# Mutating a minibinder against TodT

A loop phenylalanine, the only aromatic residue in the site, is the landmark of this surface on TodT, a response regulator from Pseudomonas. Beside it runs a helix bearing small polar, aliphatic and charged side chains.

The target sequence is: MLNTPIISIVDDDDTVRVSLDSLVRSMGYAARTYSCAEEYLACYALDLTACLISDIRMPGMSGLQLFEELQARAMGFPVIFITASLDETPELKAREMGAVGYFKKPFKGEQLMQQVRDVLNIQTAG

The starting 63-residue minibinder is: DRYDRLLERLLALFGDPRDIVLAMARALWREEKGSDEEPSPEAMRRLVRFALERYREYRRRRQ

Predicted starting complex, target first:
């Protein structure tokens, strides 16, 4: 009932996971990190996610495939992508699927933090 | 050196020197404490100063 919002983070780079975990916690949220999409989908706390931050290019299941799977499971929490890719095609696809944010690496941490706050405020208002 | 490797990875993630320095400071804190506890303001100031000095040295060597 009274739970700190959990931000789930999926990225195969351990530096990214540690850095985003620390950033999210500095905002006062809880963070859970996963090294691949399959690990995240297998966790029993999947539906406790308040917002997902995911890389797009990962070994195995991609971030877009993960997003498709979450939609097939009727998971409605907001999804933000980060990516090293300069290709605009994945960004357009992510936005068409309903992702609430898309950040190319390197990005400004304040911009990511503001997006997370914005989507969580919408979540609490709705 | 391991600080340089960490900085190289943080440069690939963040485009702003402030984000890089803060992320390094937080990484060093987690290494120092062995946990995900938040640093005190005093610990954070110390680690940010250290990280900033390492960042500036790293940038000098790449001129």
């Amino acid at each position: 009932m009274l739970n700190t919002p959990i931000i789930s983070i999926v990225d195969d780079d351990d530096t990214v996971r540690v850095s985003l975990d620390s950033l999210v916690r500095s905002m006062g949220y809880a963070a859970r990190t996963y090294s691949c999409a399959e690990e995240y989908l297998a966790c029993y706390a999947l539906d406790l996610t308040a917002c997902l931050i995911s890389d797009i290019r990962m070994p195995g299941m991609s971030g877009l495939q993960l997003f498709e799977e979450l939609q097939a499971r009727a998971m409605g929490f907001p999804v933000i992508f980060i990516t090293a890719s300069l290709d605009e095609t994945p960004e357009l696809k992510a936005r068409e699927m309903g992702a609430v944010g898309y950040f190319k690496k390197p990005f400004k941490g304040e911009q990511l933090m503001q997006q997370v706050r914005d989507v969580l405020n919408i979540q609490t208002a709705g | 050196d391991r600080y340089d490797r960490l900085l190289e990875r943080l440069l690939a993630l963040f485009g702003d020197p402030r984000d890089i320095v803060l992320a390094m400071a937080r990484a060093l804190w987690r290494e120092e404490k062995g946990s995900d506890e938040e640093p005190s303001p005093e610990a954070m100031r110390r680690l940010v100063r250290f990280a900033l000095e390492r960042y500036r040295e790293y940038r000098r060597r790449r001129q």

Every structure here is predicted, and every verdict on binding is computed from those models rather than measured.

In the starting model, binder Leu13, Phe14 and Gly15 meet that landmark, target Phe107, where the binder's first helix turns into a loop. Binder Arg9 and Leu10 lie against target Thr15, while Arg26 and Arg30 of the binder's second helix reach further along the target helix. This design is the initial running best.

## Glu38His

The binder with Glu38His is predicted to bind about as avidly as the running best. Glu38, in a binder loop, only grazes target Arg25, whereas histidine rests against it, and binder Arg30 no longer sits close to that like charge. These shifts bring no clear benefit, so the mutation is not kept.

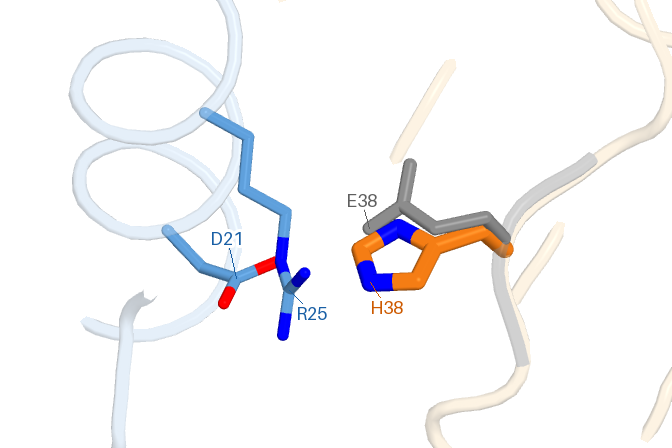
Glu38His near target Asp21 and Arg25, with the old binder laid onto the new pose, the old side chain gray, the new one orange and target residues blue. Each close-up shows one of several predicted models, with close polar atoms joined by dashes; the text counts only contacts that most of the models share.

## Leu13Tyr

Versus the running best, the Leu13Tyr mutant is expected to be the weaker binder. Binder Leu13 nestles against target Val16, Lys105 and Phe107 and hydrogen-bonds to Phe107, backbone to backbone. The mutant cannot be placed reliably, perhaps because a larger ring with a polar tip fits this spot poorly. Leucine stays.

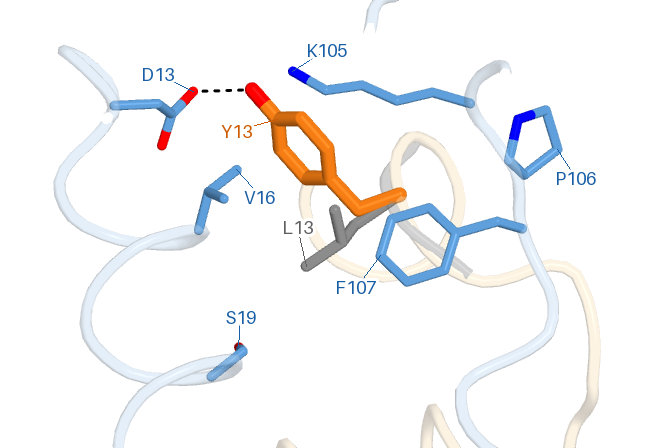
Leu13Tyr among target Val16, Lys105, Pro106 and Phe107.

## Phe14Gly

After Phe14Gly, the binder is predicted to bind more loosely. The original ring reaches from the binder loop to target Ser19, Phe107 and Gly109. Glycine gives no dependable pose, plausibly because it removes that nonpolar surface and loosens the loop, and it is dropped.

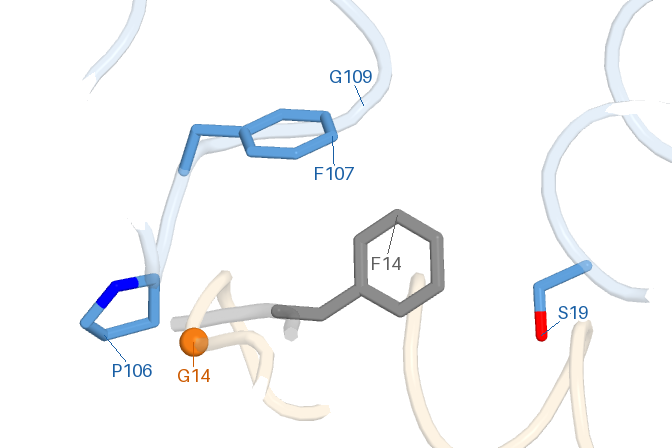
Phe14Gly, laid onto the earlier pose, beside target Ser19, Phe107 and Gly109.

## Arg2Ala and Arg9Glu

With Arg2Ala and Arg9Glu, the binder is expected to bind less avidly than the running best. In the binder's first helix, Arg2 has no consistent target contact, but Arg9 forms a salt bridge with target Asp13 and both touches and hydrogen-bonds to target Thr15. The mutant's placement is uncertain. Repulsion between glutamate and Asp13 is the natural suspect, although the two mutations are not separated here. Neither is kept.

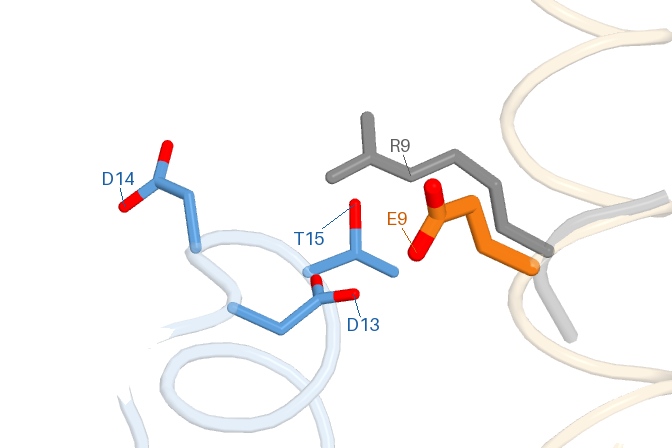
Arg9Glu beside target Asp13, Asp14 and Thr15.

## Leu10Gly

Against the running best, Leu10Gly is modelled as the weaker binder. Binder Leu10 leans on target Thr15, and no convincing complex emerges without it. Glycine removes the contacting side chain and tends to destabilize helices, so either effect could be responsible. The running best is unchanged.

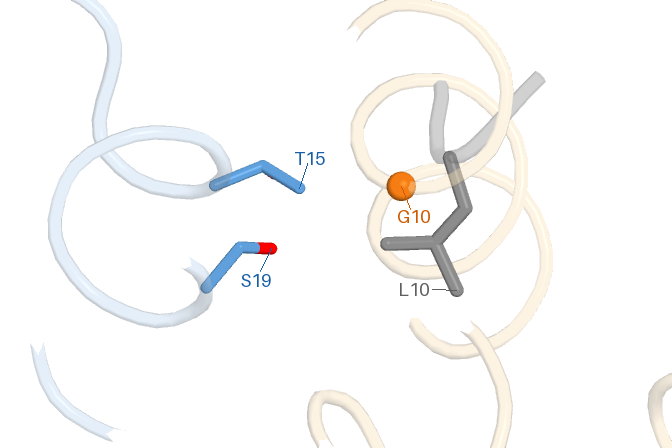
Leu10Gly near target Thr15 and Ser19.

## Phe14Met

After Phe14Met, predicted binding is looser. Methionine is still hydrophobic, yet the model cannot settle on a pose to replace the ring's contacts with target Ser19, Phe107 and Gly109. This suggests that a flat, rigid shape matters as well as greasiness, and phenylalanine remains.

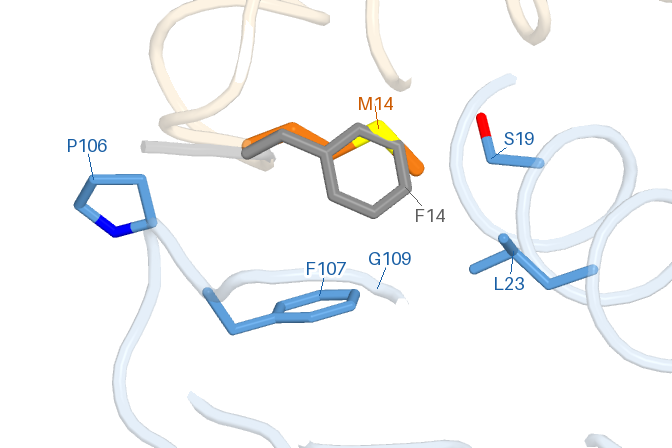
Phe14Met among target Ser19, Leu23, Phe107 and Gly109.

## Leu10Lys

The binder with Leu10Lys is computed to bind less avidly than the running best. Lysine suits a helix, but it brings a flexible, charged side chain to where leucine covers target Thr15. With no trustworthy pose, I can only infer that compact nonpolar packing is preferred here. The mutation is discarded.

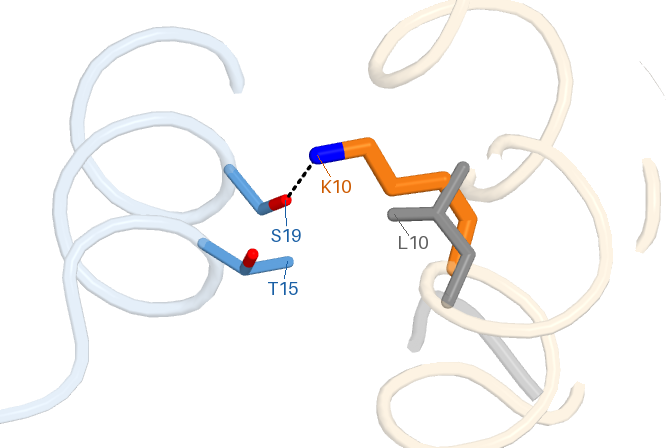
Leu10Lys near target Thr15 and Ser19.

## Leu13Pro and Phe14Leu

Versus the running best, the mutant with Leu13Pro and Phe14Leu is predicted to be the weaker binder. Both original side chains press against target Phe107, and the mutant has no well-defined binding mode. Proline could distort the helix end that hydrogen-bonds to the target backbone, while leucine may cover less than the ring does. The blame cannot be divided, and both are dropped.

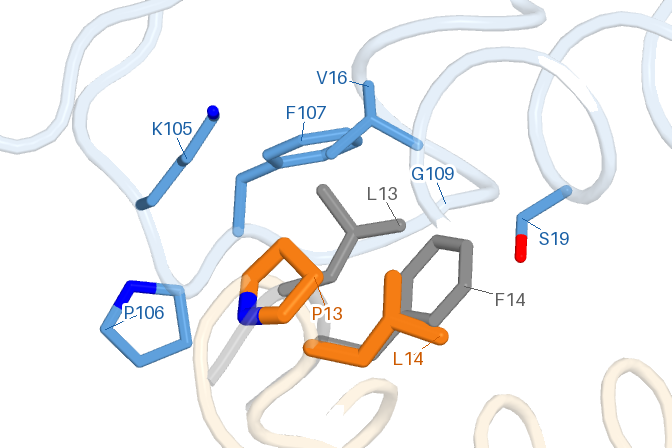
Leu13Pro and Phe14Leu, laid onto the earlier pose, near target Val16, Ser19, Lys105 and Phe107.

## Leu10Asn

After Leu10Asn, the binder is expected to hold on more loosely. Asparagine is close to leucine in size but polar and less comfortable in a helix, and leucine's contact with target Thr15 gives way to an uncertain pose. Together with glycine and lysine, this points to a need for hydrophobic bulk, so binder Leu10 stays.

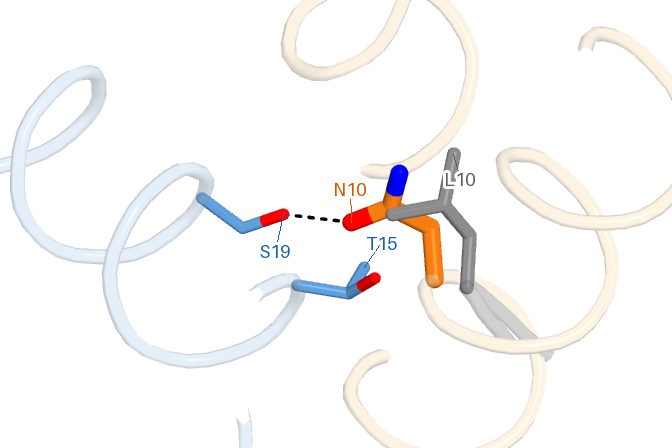
Leu10Asn near target Thr15 and Ser19.

## Arg9Leu

The binder with Arg9Leu is predicted to bind less avidly than the running best. Leucine can supply neither arginine's salt bridge to target Asp13 nor its side-chain hydrogen bonding near target Thr15, and the complex is poorly defined. Losing these polar interactions seems costly even without a charge reversal. Arginine is retained.

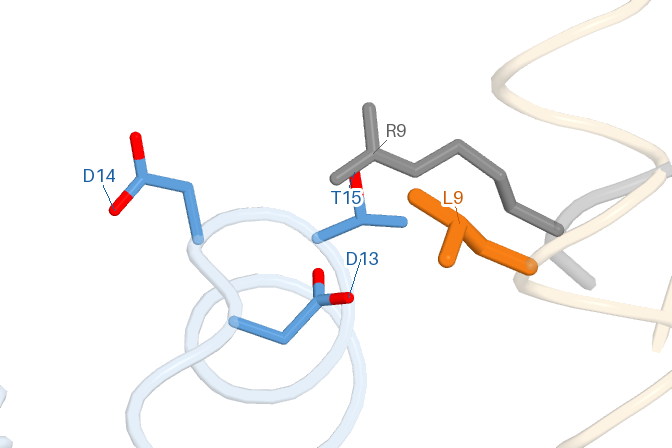
Arg9Leu beside target Asp13, Asp14 and Thr15.

## Arg9Phe and Phe14Gly

Compared with the running best, the mutant with Arg9Phe and Phe14Gly is computed to be the weaker binder. It gives up both the charge facing target Asp13 and the ring against target Phe107, and it finds no reliable placement. Phe14Gly is already unfavorable alone, so this says little about Arg9Phe. Neither carries forward.

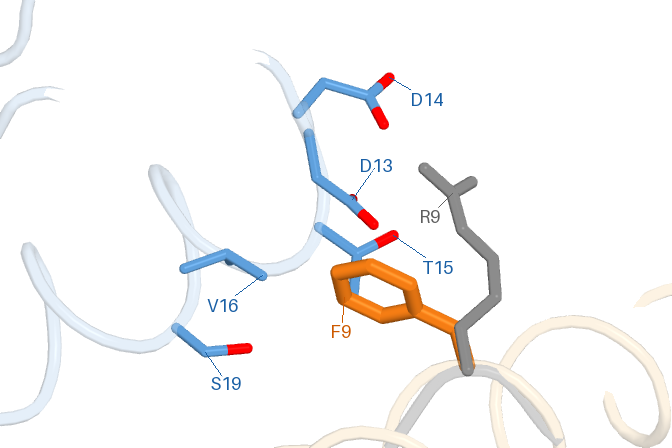
Arg9Phe, with the mutant laid onto the earlier pose, near target Asp13, Asp14, Thr15 and Val16.

## Arg9Phe

After Arg9Phe alone, modelled binding is looser. A ring might cover target Thr15, but it cannot pair with target Asp13 as arginine does, and no credible pose appears. As with leucine, nonpolar bulk seems a poor substitute for positive charge beside this acidic patch. The starting design remains the running best.

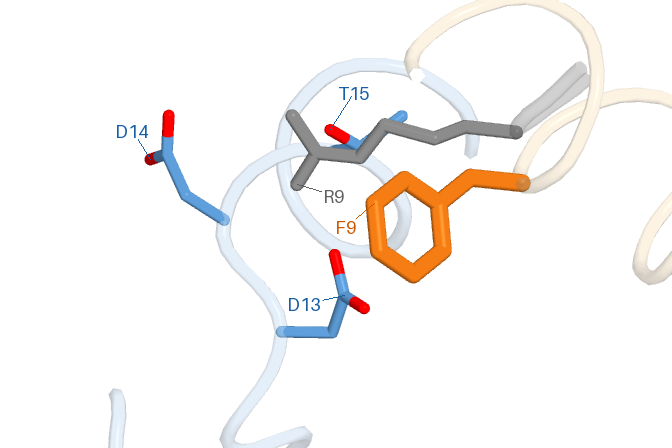
Arg9Phe beside target Asp13, Asp14 and Thr15.

## Gly15Ser

The binder with Gly15Ser is expected to bind more avidly than the running best. Glycine in this binder loop offers only a backbone hydrogen bond to target Phe107. Serine preserves it, settles against target Pro106 and Phe107, and adds hydrogen bonds to the backbone of target Phe107 and Lys108. A small hydroxyl group appears well suited to the exposed peptide groups of this target loop. The mutant becomes the running best.

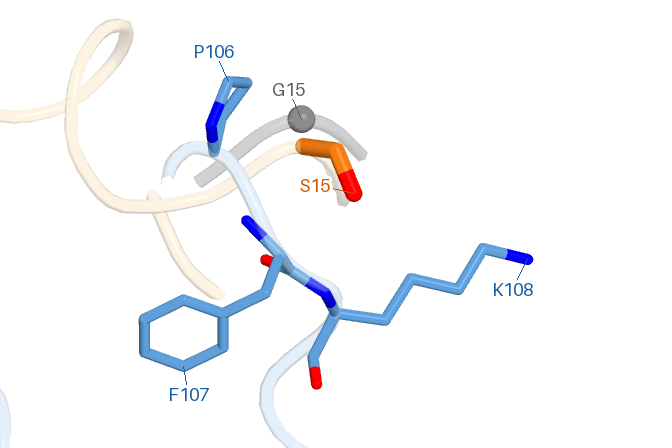
Gly15Ser against target Pro106, Phe107 and Lys108.

## Ala12Phe and Phe14Ile

Versus the running best, the mutant with Ala12Phe and Phe14Ile is predicted to be a far weaker binder. Ala12, in the binder's first helix, only brushes target Lys105 and Pro106, so a large ring there may crowd the target loop. Isoleucine meanwhile replaces the flat ring beside target Phe107 with a branched side chain. The pose is too uncertain to tell which matters more, and both are rejected.

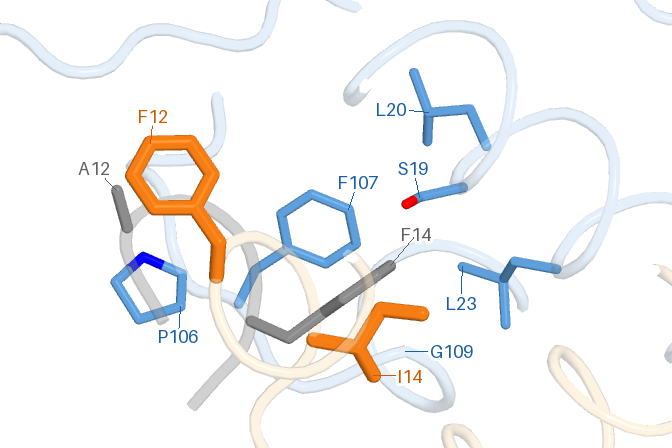
Phe14Ile and Ala12Phe with target Ser19, Leu23, Pro106 and Phe107.

## Asp36Pro

After Asp36Pro, the binder is predicted to bind tighter. Asp36, in a binder loop, scarcely reaches target Arg25 despite its opposite charge, whereas proline lies against that residue. Arginine offers a good deal of surface for packing, and proline may also steady the loop in a useful shape. The mutation joins Gly15Ser in the running best.

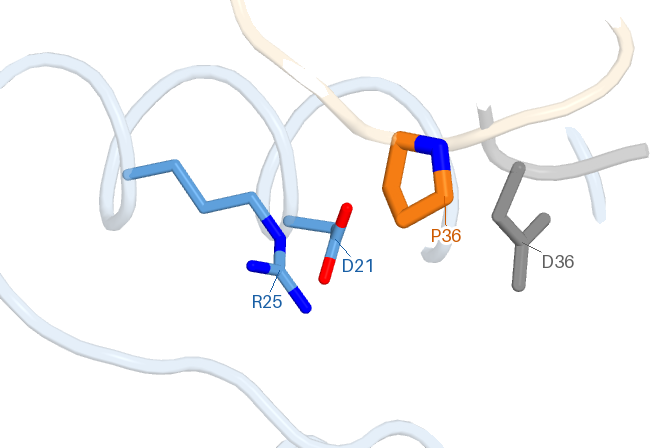
Asp36Pro near target Asp21 and Arg25.

## Glu38Leu

The binder with Glu38Leu is computed to bind more avidly than the running best. In the same binder loop, glutamate skims target Ser22, Arg25 and Ser26, while leucine makes fuller contact with Arg25 and Ser26. Histidine also reaches Arg25 without a clear gain, so leucine's nonpolar shape or its contact with Ser26 may be the difference. The comparison is imperfect, because the histidine mutant lacks binder Ser15 and Pro36. Leucine is kept.

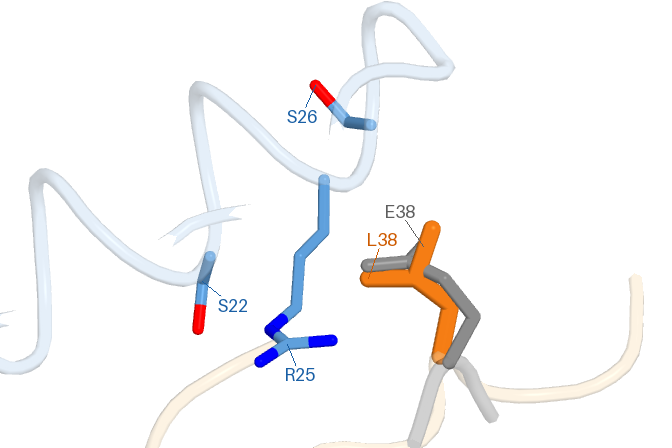
Glu38Leu against target Ser22, Arg25 and Ser26.

## Arg9Lys and Ala27Asn

Versus the running best, the mutant with Arg9Lys and Ala27Asn is expected to be the stronger binder. By this point, binder Arg9 forms salt bridges with target Asp13 and Asp14 and hydrogen-bonds to target Thr15. Lysine keeps the Asp13 bridge and lies against Asp13 and Thr15, but loses the Asp14 bridge and the hydrogen bond.

On the binder's second helix, Ala27 has no lasting target contact, whereas asparagine touches target Val18 and hydrogen-bonds to target Ser19. Binder Arg30 also regains a hydrogen bond to target Ser22, although it again approaches the like charge of target Arg25. The new contacts may outweigh the losses, but neither mutation is tested alone, so the credit goes to the pair. Both are kept.

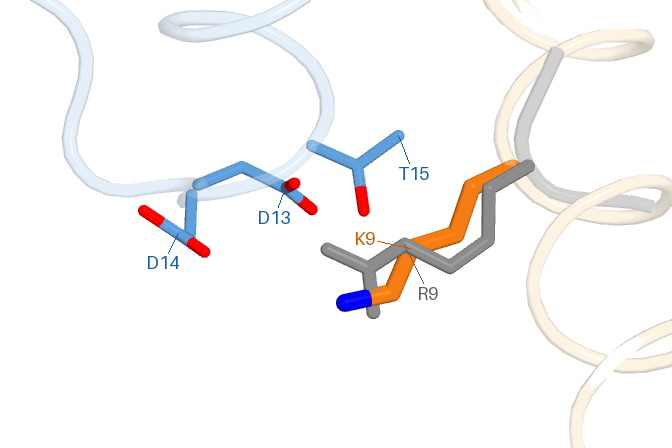
Arg9Lys beside target Asp13, Asp14 and Thr15.

## The resulting design and what TodT wants

The overall best carries Arg9Lys, Gly15Ser, Ala27Asn, Asp36Pro and Glu38Leu. It is predicted to bind far better than the start, and its interface is modelled with confidence.

Its sequence is: DRYDRLLEKLLALFSDPRDIVLAMARNLWREEKGSPELPSPEAMRRLVRFALERYREYRRRRQ

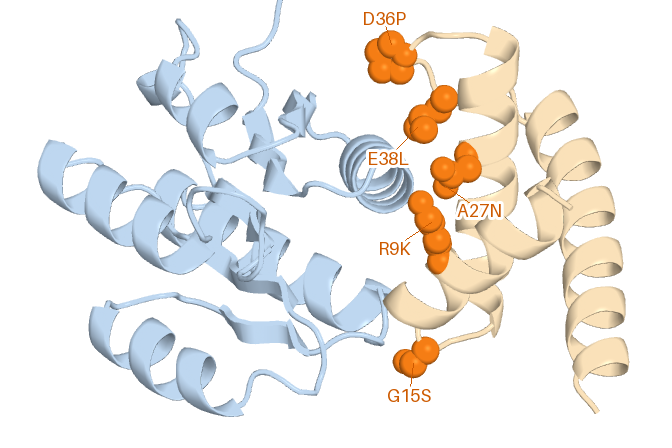
The whole final complex, with the target pale blue, the binder pale orange and side chains that differ from the start as orange spheres.

The predictions favor a closely fitted hydrophobic center. Binder Leu10 covers target Thr15, binder Leu13 meets target Val16, Lys105 and Phe107, and binder Phe14 ends up against target Leu23, Phe107 and Gly109. Beside this center, they favor a positive charge at binder position 9, facing target Asp13, and a small hydrogen-bonding serine at binder position 15, facing the backbone of the target loop.

Along the target helix, the favored design places binder Arg26, Asn27 and Arg30 against the stretch from target Val18 to Ser22, with Asn27 supported only alongside binder Lys9. Around target Arg25, the models prefer proline and leucine at binder positions 36 and 38 to acidic residues that hardly reach it.

The predictions argue against acidic or nonpolar residues at binder position 9, glycine or polar residues at 10, tyrosine at 13, and giving up the aromatic ring at 14. Proline at 13 and phenylalanine at 12 also deserve caution, although each is seen only together with the loss of that ring.